Researcher: The target is a bacterial Activator of Hsp90 ATPase homolog 1-like protein: MTQEINKTVTISSPVSRVWEVLTNPELIKRWMLDTEINVTTDWQIGSSIIFKGSLEWTDFENKGTILQFEPEKIFQYNYWSTLSGLSDIPGNYIIVGFVLRPIAKQTALTLTLSNITDEITYKHLDFYWTVTLDVFKKLCES

The starting nanobody, numbered sequentially along its chain, is: DVQLQASGGGSVQAGGSLRLSCVASQNISIFSVLGWYRQVPGSQRERVALIILGVIQYAGSVEGRFTISRDNAKNSIYLQMNNLKPEDSAVYYCRARNFGDYWGQGTQVTVSS

Predicted complex (target, then binder):
């Protein structure tokens, strides 16, 4: 049985700025984790997307495939993490989706995570994304 | 602002046990790095037991003897230290980090032979 996370934040910034912060690797380094993250992808549906980083004792890699990519509207990918403790098989890939909706001069960003198969991972991602979306929002609004 | 209060240190004989506690002023689940470091005078602070992005890892010198745990309801992390050795003597610091970097004041552990 899998669990889902769904979070929406309203960002006082136009959708073009929010999209830039979401998809520009140099800006991703500033919000995704408080260590340097290297992002490698062609930004196309079906291409790989790989996030690599290092935090204390831990080097990690999140790798997967871009599932949806519509500029300023939808960015969705799946991934498997070296931190997961799960086998690298398709059934263990988590799906991450960002949907942007402009609201006047603001943007509503909805984050969805699905295919989360264990409670420990669910609780970690739920708390991680609560904090990370706040950092993301502040960066967009700066 | 996050405040961390460490406690539970003391003096024990080699082979003994101690349990360290660290209470945070905020929800500990928001931190990307959470755990325990130690420092002997004249040396750099070294990593002991950490929860990194939800994954528990130990320094090799303490693995099998020390156990880190957390209680989210009490905003607390713990370090159970078993089979203590004189080389475990140090000031132990708890740490919480996620874009901010917060340290407890330290608690002295002294292990005599």
């Amino acid at each position: 049985m899998t669990q889902e996370i769904n979070k929406t934040v309203t960002i006082s910034s136009p959708v073009s700025r929010v999209w830039e912060v979401l998809t520009n690797p140099e800006l991703i380094k500033r919000w995704m984790l408080d260590t340097e993250i290297n992002v490698t992808t062609d930004w196309q549906i079906g291409s790989s997307i790989i996030f690599k980083g290092s935090l204390e004792w831990t080097d990690f890699e999140n790798k997967g495939t871009i599932l949806q990519f519509e500029p300023e509207k939808i960015f969705q990918y799946n991934y498997w993490s070296t931190l997961s403790g799960l086998s690298d098989i398709p059934g263990n890939y988590i799906i991450v989706g960002f949907v942007l909706r402009p609201i006047a001069k603001q943007t509503a960003l909805t984050l969805t995570l699905s295919n989360i198969t264990d409670e420990i991972t669910y609780k970690h991602l739920d708390f991680y994304w609560t904090v990370t979306l706040d950092v993301f929002k502040k960066l967009c609004e700066s | 602002d996050v405040q961390l209060q460490a406690s539970g240190g003391g003096s024990v004989q080699a082979g003994g046990s101690l349990r360290l506690s660290c209470v945070a002023s905020q929800n500990i689940s928001i931190f990307s790095v959470l755990g325990w470091y130690r420092q002997v005078p004249g040396s750099q602070r070294e990593r002991v037991a950490l929860i990194i992005l939800g994954v528990i890892q130990y320094a090799g010198s303490v693995e099998g003897r020390f156990t880190i745990s957390r209680d989210n309801a009490k905003n607390s992390i713990y370090l159970q230290m078993n089979n203590l050795k004189p080389e475990d003597s140090a000031v132990y610091y708890c740490r919480a980090r996620n874009f901010g970097d917060y340290w407890g004041q330290g608690t002295q552990v002294t292990v005599s032979s």

Modeller: All structures and binding changes here are computed predictions, not observations.

Researcher: Good or bad for binding: leucine 53 to serine with phenylalanine 99 to leucine?

Modeller: Bad, by prediction. In the parent, CDR2's Leu53 rests against target Leu33, Leu55, Phe60 and Leu83, and CDR3's Phe99 against target Trp31, Leu33, Asp34 and Val135. The candidate cannot be placed reliably. Lost hydrophobic surface may matter, but neither mutation can be blamed alone.

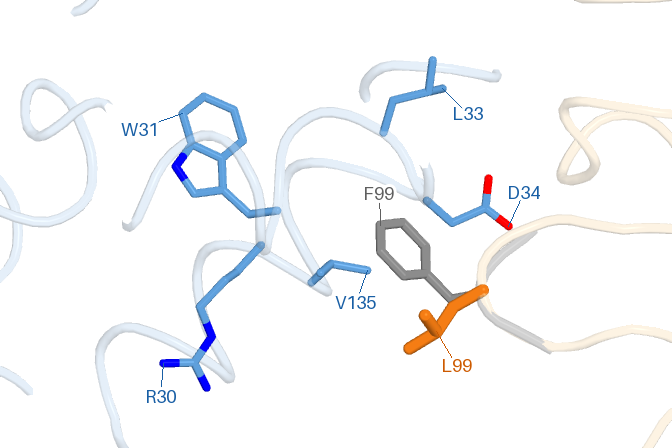
Phenylalanine 99 to leucine on the parent's pose, old side chain gray and new orange, with target Trp31, Leu33, Asp34 and Val135 in blue. In every panel, a dashed line is a polar contact in that particular model; some don't hold up in repeat predictions, and the text doesn't count them.

Researcher: Arginine 95 to tyrosine: good idea or bad idea?

Modeller: Bad idea; predicted binding drops. This CDR3 arginine forms a salt bridge with target Glu56, which a neutral ring cannot do. The candidate's binding mode is uncertain, so either charge or bulk could be responsible.

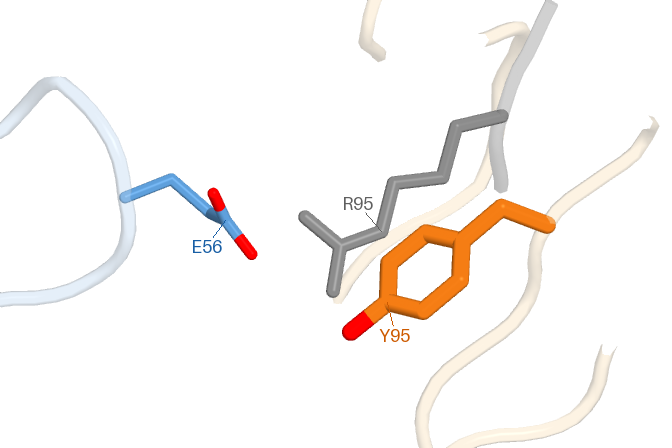
Arginine 95 to tyrosine, with target Glu56.

Researcher: What's the verdict on glutamine 57 to tryptophan?

Modeller: Unfavourable, with weaker computed binding. CDR2's Gln57 lies against target Trp57 and hydrogen-bonds to target Thr58. A rigid indole may not fit there, though no dependable pose shows this.

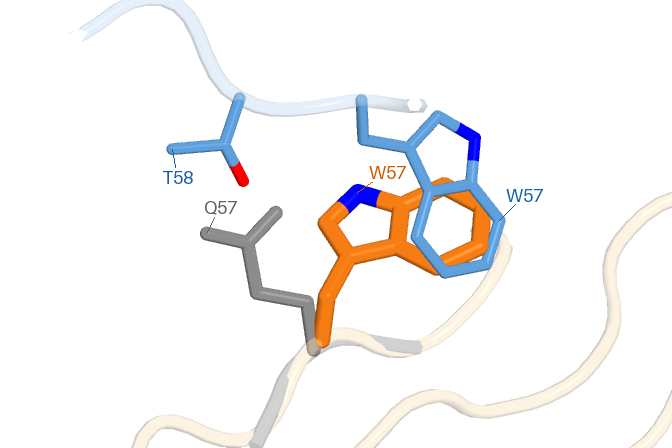
Glutamine 57 to tryptophan on the parent's pose, with target Trp57 and Thr58.

Researcher: Does the arginine 95 to asparagine candidate bind less or more avidly than the parent?

Modeller: More avidly, as modelled, so it becomes the parent. Asn95 gives up the salt bridge and has no lasting target contact, and the nanobody shifts. Its Ser29 moves from target Phe127 to Lys123, its Ile30 from target Val131 to Phe127, and its Ile52 from target Trp57 to Leu83. The bridge thus seems dispensable, and a small side chain may permit a fit that tyrosine does not.

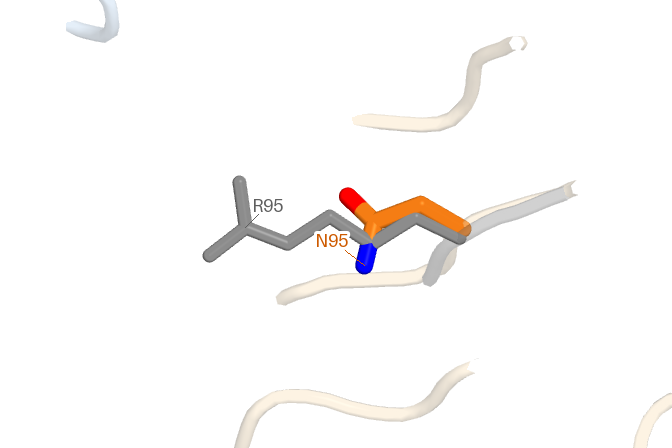
Arginine 95 to asparagine, the old binder laid onto the new pose, with no target residue near enough to draw.

Researcher: Is leucine 53 to glutamine expected to enhance or reduce affinity?

Modeller: Expected to reduce it. The binder's Leu53 now sits against target Leu83 and His124. With glutamine, no convincing pose emerges; a polar amide probably suits that partly greasy spot less well.

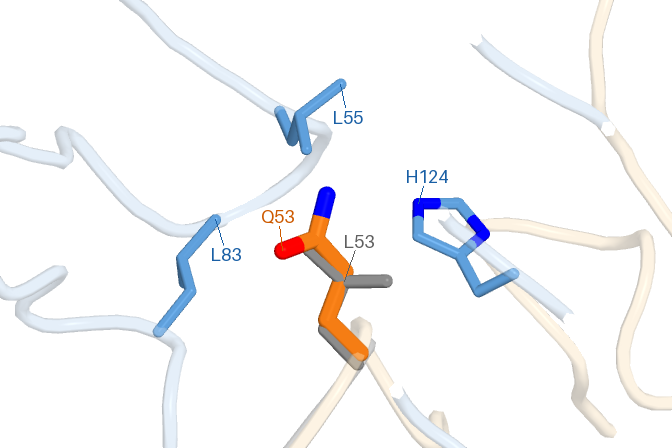
Leucine 53 to glutamine, with target Leu55, Leu83 and His124.

Researcher: Serine 29 to tryptophan: keep or toss?

Modeller: Toss; predicted binding worsens sharply. CDR1's small Ser29 touches Lys123 on a target helix. The much larger tryptophan leaves this candidate without a trustworthy pose, so contacts cannot explain the drop.

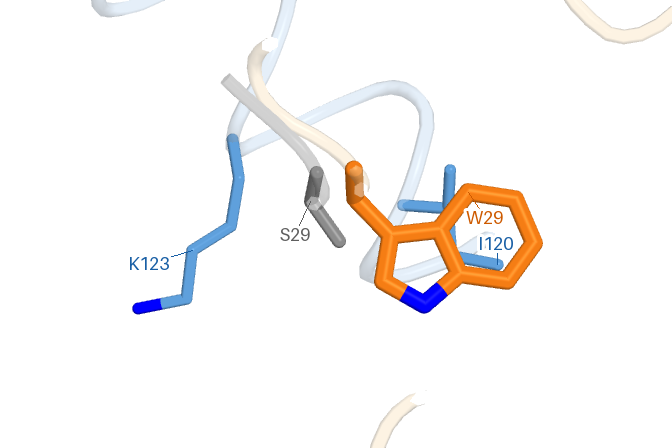
Serine 29 to tryptophan on the parent's pose, with target Ile120 and Lys123.

Researcher: Good or bad for binding: leucine 53 to lysine?

Modeller: Very bad, in the prediction. Its placement is unresolved, but burying a charge where leucine meets target Leu83 and His124 would be costly. That fits the glutamine result.

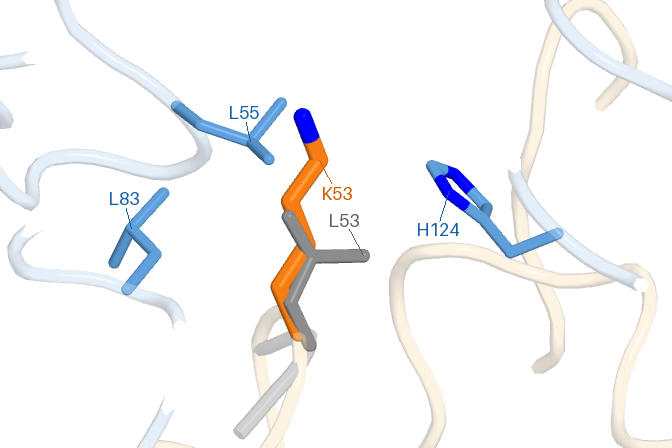
Leucine 53 to lysine on the parent's pose, with target Leu55, Leu83 and His124.

Researcher: Serine 32 to aspartate plus valine 33 to isoleucine: good idea or bad?

Modeller: Good idea; computed affinity rises, and both CDR1 mutations carry forward. Ser32 only grazes target Leu55 and His124, whereas Asp32 hydrogen-bonds to that histidine, a natural partner for a carboxylate. Ile33 keeps valine's contact with target Glu56 but not Leu55. The new bond is a plausible cause, though the two effects cannot be separated.

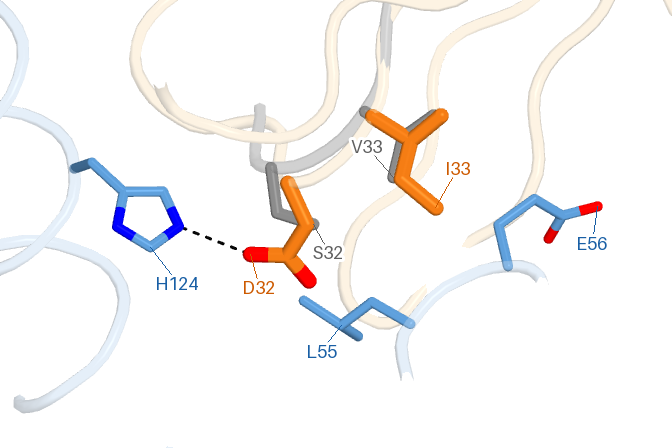
Serine 32 to aspartate and valine 33 to isoleucine, with target Leu55, Glu56 and His124.

Researcher: What's the verdict on glutamine 57 to lysine?

Modeller: Favourable: modelled binding improves, and this is the new parent. The binder's Gln57 by now only brushes target Thr58, while Lys57 lies against target Trp57. Its flexible hydrocarbon stem can probably cover the ring while leaving the charge in water.

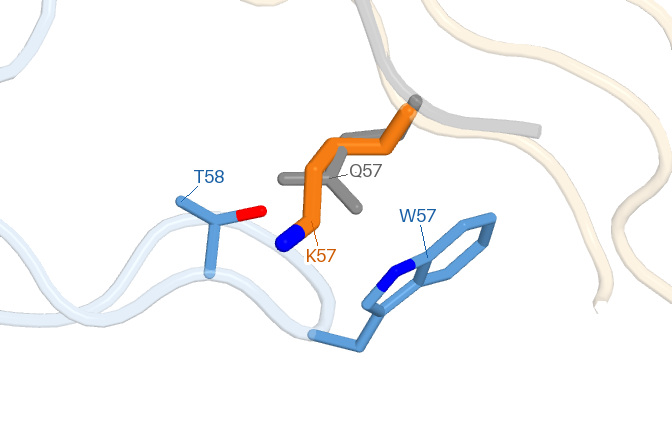
Glutamine 57 to lysine, with target Trp57 and Thr58.

Researcher: With isoleucine 30 to methionine and arginine 97 to histidine, does it bind less or more avidly?

Modeller: Far less avidly, by prediction. CDR1's Met30 keeps isoleucine's contact with target Phe127. In CDR3, His97 trades arginine's salt bridge with target Glu56 for a hydrogen bond to target Asp34. The binder's Asp32 also loses target His124, and its Phe99 loses target Phe127. I suspect the shorter, mostly neutral histidine, but neither mutation appears alone.

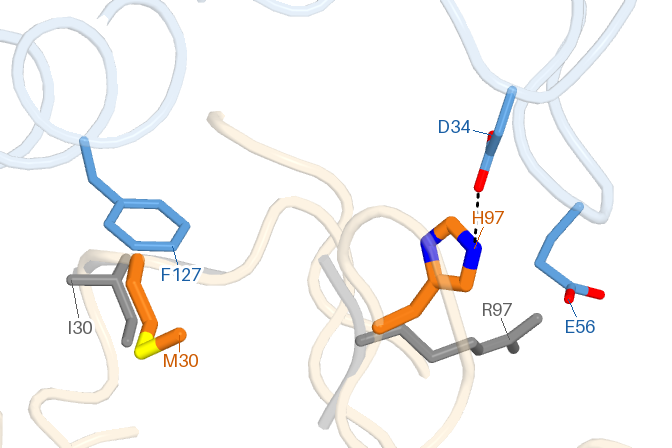
Isoleucine 30 to methionine and arginine 97 to histidine, with target Asp34, Glu56 and Phe127.

Researcher: Is phenylalanine 99 to tyrosine expected to enhance or reduce affinity?

Modeller: Expected to reduce it. The parent's Phe99 nestles against the target's helical Phe127, Tyr128 and Val131. Tyrosine keeps Val131, touches target Asp34 and hydrogen-bonds to target Thr132, but leaves both aromatic partners. Satisfying the hydroxyl apparently costs more than it returns.

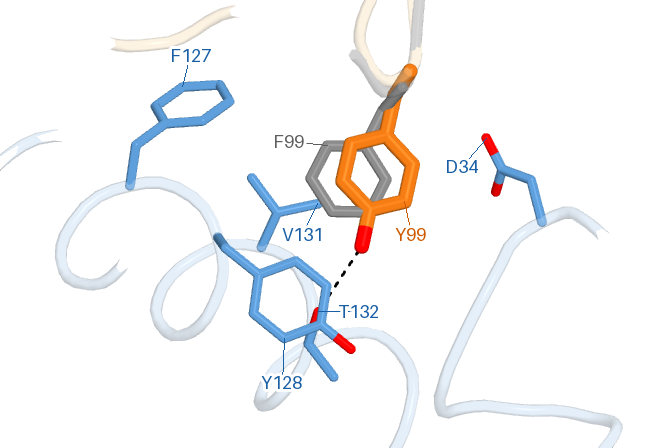
Phenylalanine 99 to tyrosine, with target Asp34, Phe127, Tyr128, Val131 and Thr132.

Researcher: Serine 29 to threonine: keep or toss?

Modeller: Toss; computed binding worsens. Both side chains touch target Lys123, and the extra methyl finds no new partner. The contacts don't explain the loss.

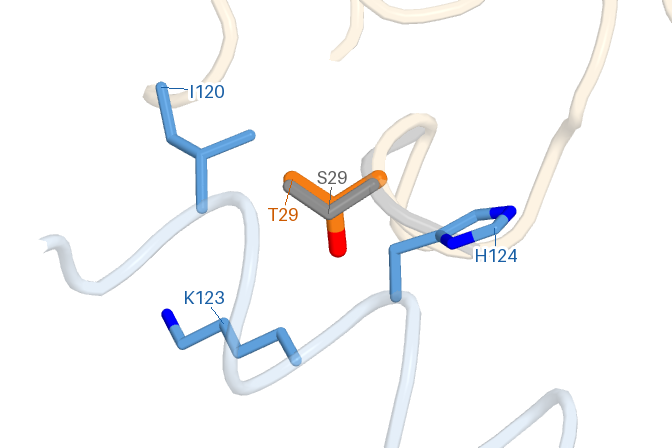
Serine 29 to threonine, with target Ile120, Lys123 and His124.

Researcher: Good or bad for binding: serine 29 to valine?

Modeller: Neither; predicted binding is about the same, so the parent stays. Valine also touches target Lys123, while framework Asn72 loses target Ile120. Since valine is shaped like threonine, branching alone is unlikely to explain threonine's result.

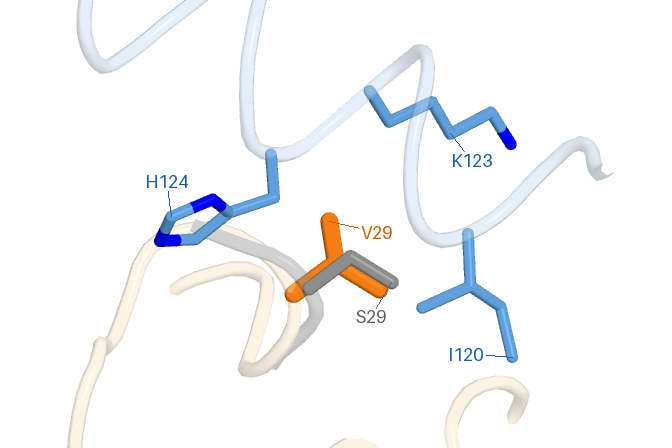
Serine 29 to valine, with target Ile120, Lys123 and His124.

Researcher: Phenylalanine 99 to leucine by itself: good idea or bad?

Modeller: Bad idea; modelled binding drops. Leucine retains target Val131 but misses Phe127 and Tyr128. Tyrosine loses the same pair, suggesting that contact with those rings matters.

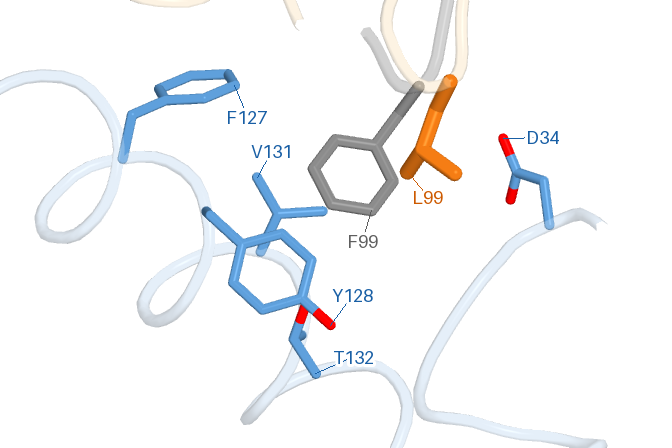
Phenylalanine 99 to leucine, with target Phe127, Tyr128 and Val131.

Researcher: What's the verdict on glycine 54 to proline with tyrosine 58 to glutamate?

Modeller: Strongly unfavourable, with much weaker predicted binding. In CDR2, Gly54 makes a backbone-to-backbone hydrogen bond with target Leu83, and Tyr58 skims target Trp57. The candidate has no reliable pose. Proline restricts the backbone and lacks an amide hydrogen, so it could break that bond, but glutamate may contribute too.

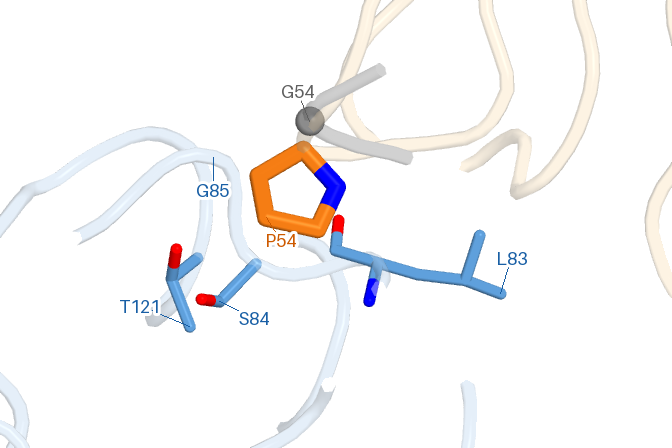
Glycine 54 to proline on the parent's pose, with target Leu83, Ser84 and Gly85.

Researcher: On the present parent, does serine 29 to tryptophan bind less or more avidly?

Modeller: More avidly, as computed, and it is kept. Trp29 retains serine's contact with target Lys123, covers target Ile120 and hydrogen-bonds through its backbone to target His124. The same mutation fares far worse on the parent lacking Asp32, Ile33 and Lys57. Perhaps those residues settle the nanobody so that the broad indole can lie along the helix.

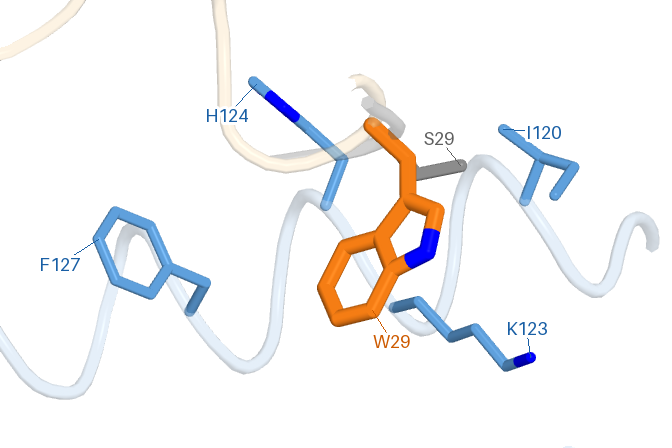
Serine 29 to tryptophan, with target Ile120, Lys123, His124 and Phe127.

Researcher: Is glycine 54 to leucine expected to enhance or reduce affinity?

Modeller: Expected to reduce it greatly. Leu54 keeps the backbone bond to target Leu83 and reaches target Ser84 and Ile120, but the binder's Trp29 loses Ile120. The two side chains may compete for space, or the loop may need glycine's flexibility, which would also fit the proline candidate.

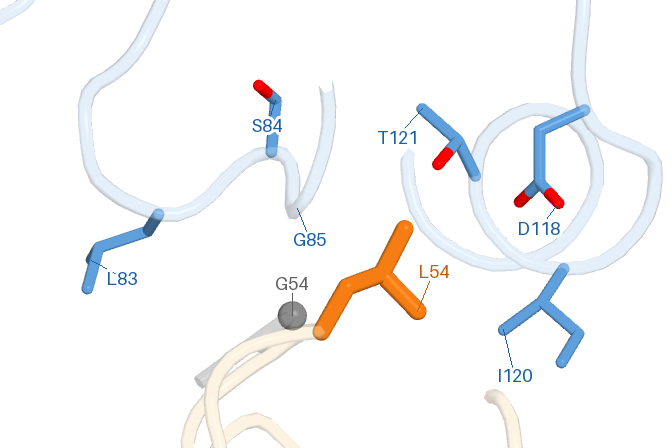
Glycine 54 to leucine, with target Leu83, Ser84 and Ile120.

Researcher: Aspartate 32 to tryptophan: keep or toss?

Modeller: Toss; predicted binding falls steeply. Trp32 presses against target His124 and Tyr128 but forfeits aspartate's hydrogen bond to the histidine, and the binder's Trp29 again loses target Ile120. The added bulk seems to disturb better interactions than it makes.

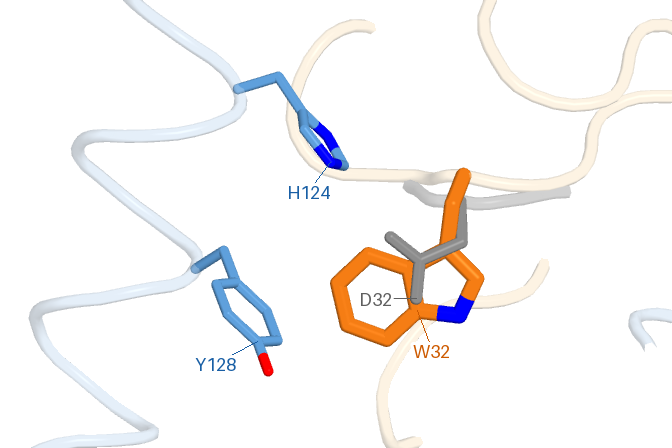
Aspartate 32 to tryptophan, with target His124 and Tyr128.

Researcher: Which design is best overall?

Modeller: The one carrying Trp29, Asp32, Ile33, Lys57 and Asn95. It has a confidently modelled interface and far better predicted binding than the start: DVQLQASGGGSVQAGGSLRLSCVASQNIWIFDILGWYRQVPGSQRERVALIILGVIKYAGSVEGRFTISRDNAKNSIYLQMNNLKPEDSAVYYCNARNFGDYWGQGTQVTVSS

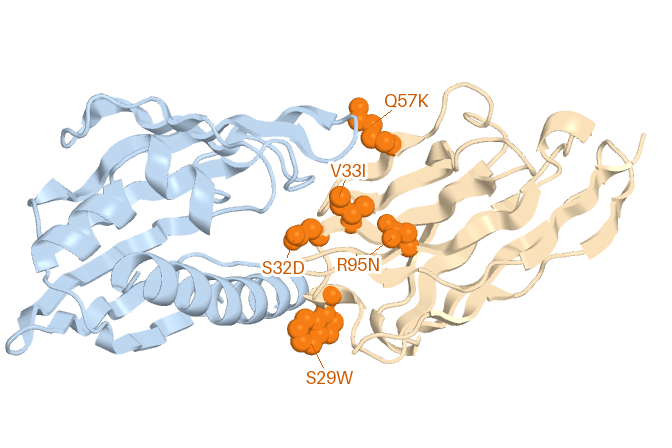
The whole final complex, target pale blue and binder pale orange, with side chains that differ from the start as orange spheres.

Researcher: What does this target want from a binder?

Modeller: Along the target helix from Ile120 to Val131, the predictions favour hydrophobic cover from the binder's Trp29, Ile30 and Phe99, with a small hydrogen-bond acceptor, Asp32, facing target His124. Around target Leu83, they favour the binder's aliphatic Ile52, Leu53 and Val55, with Gly54 supplying a backbone bond. Target Glu56 takes salt bridges from binder Arg47 and Arg97, while target Trp57 is covered by binder Arg47, Leu50 and Lys57. Binder position 95 does best as a small asparagine, clear of the target.

On the binder, the predictions discourage polar or charged residues at 53, replacing Gly54 or Phe99, and large rings at 32, 57 or 95. They favour tryptophan at 29 only after other mutations are in place, so a mutation rejected on one parent can deserve another try on a later one.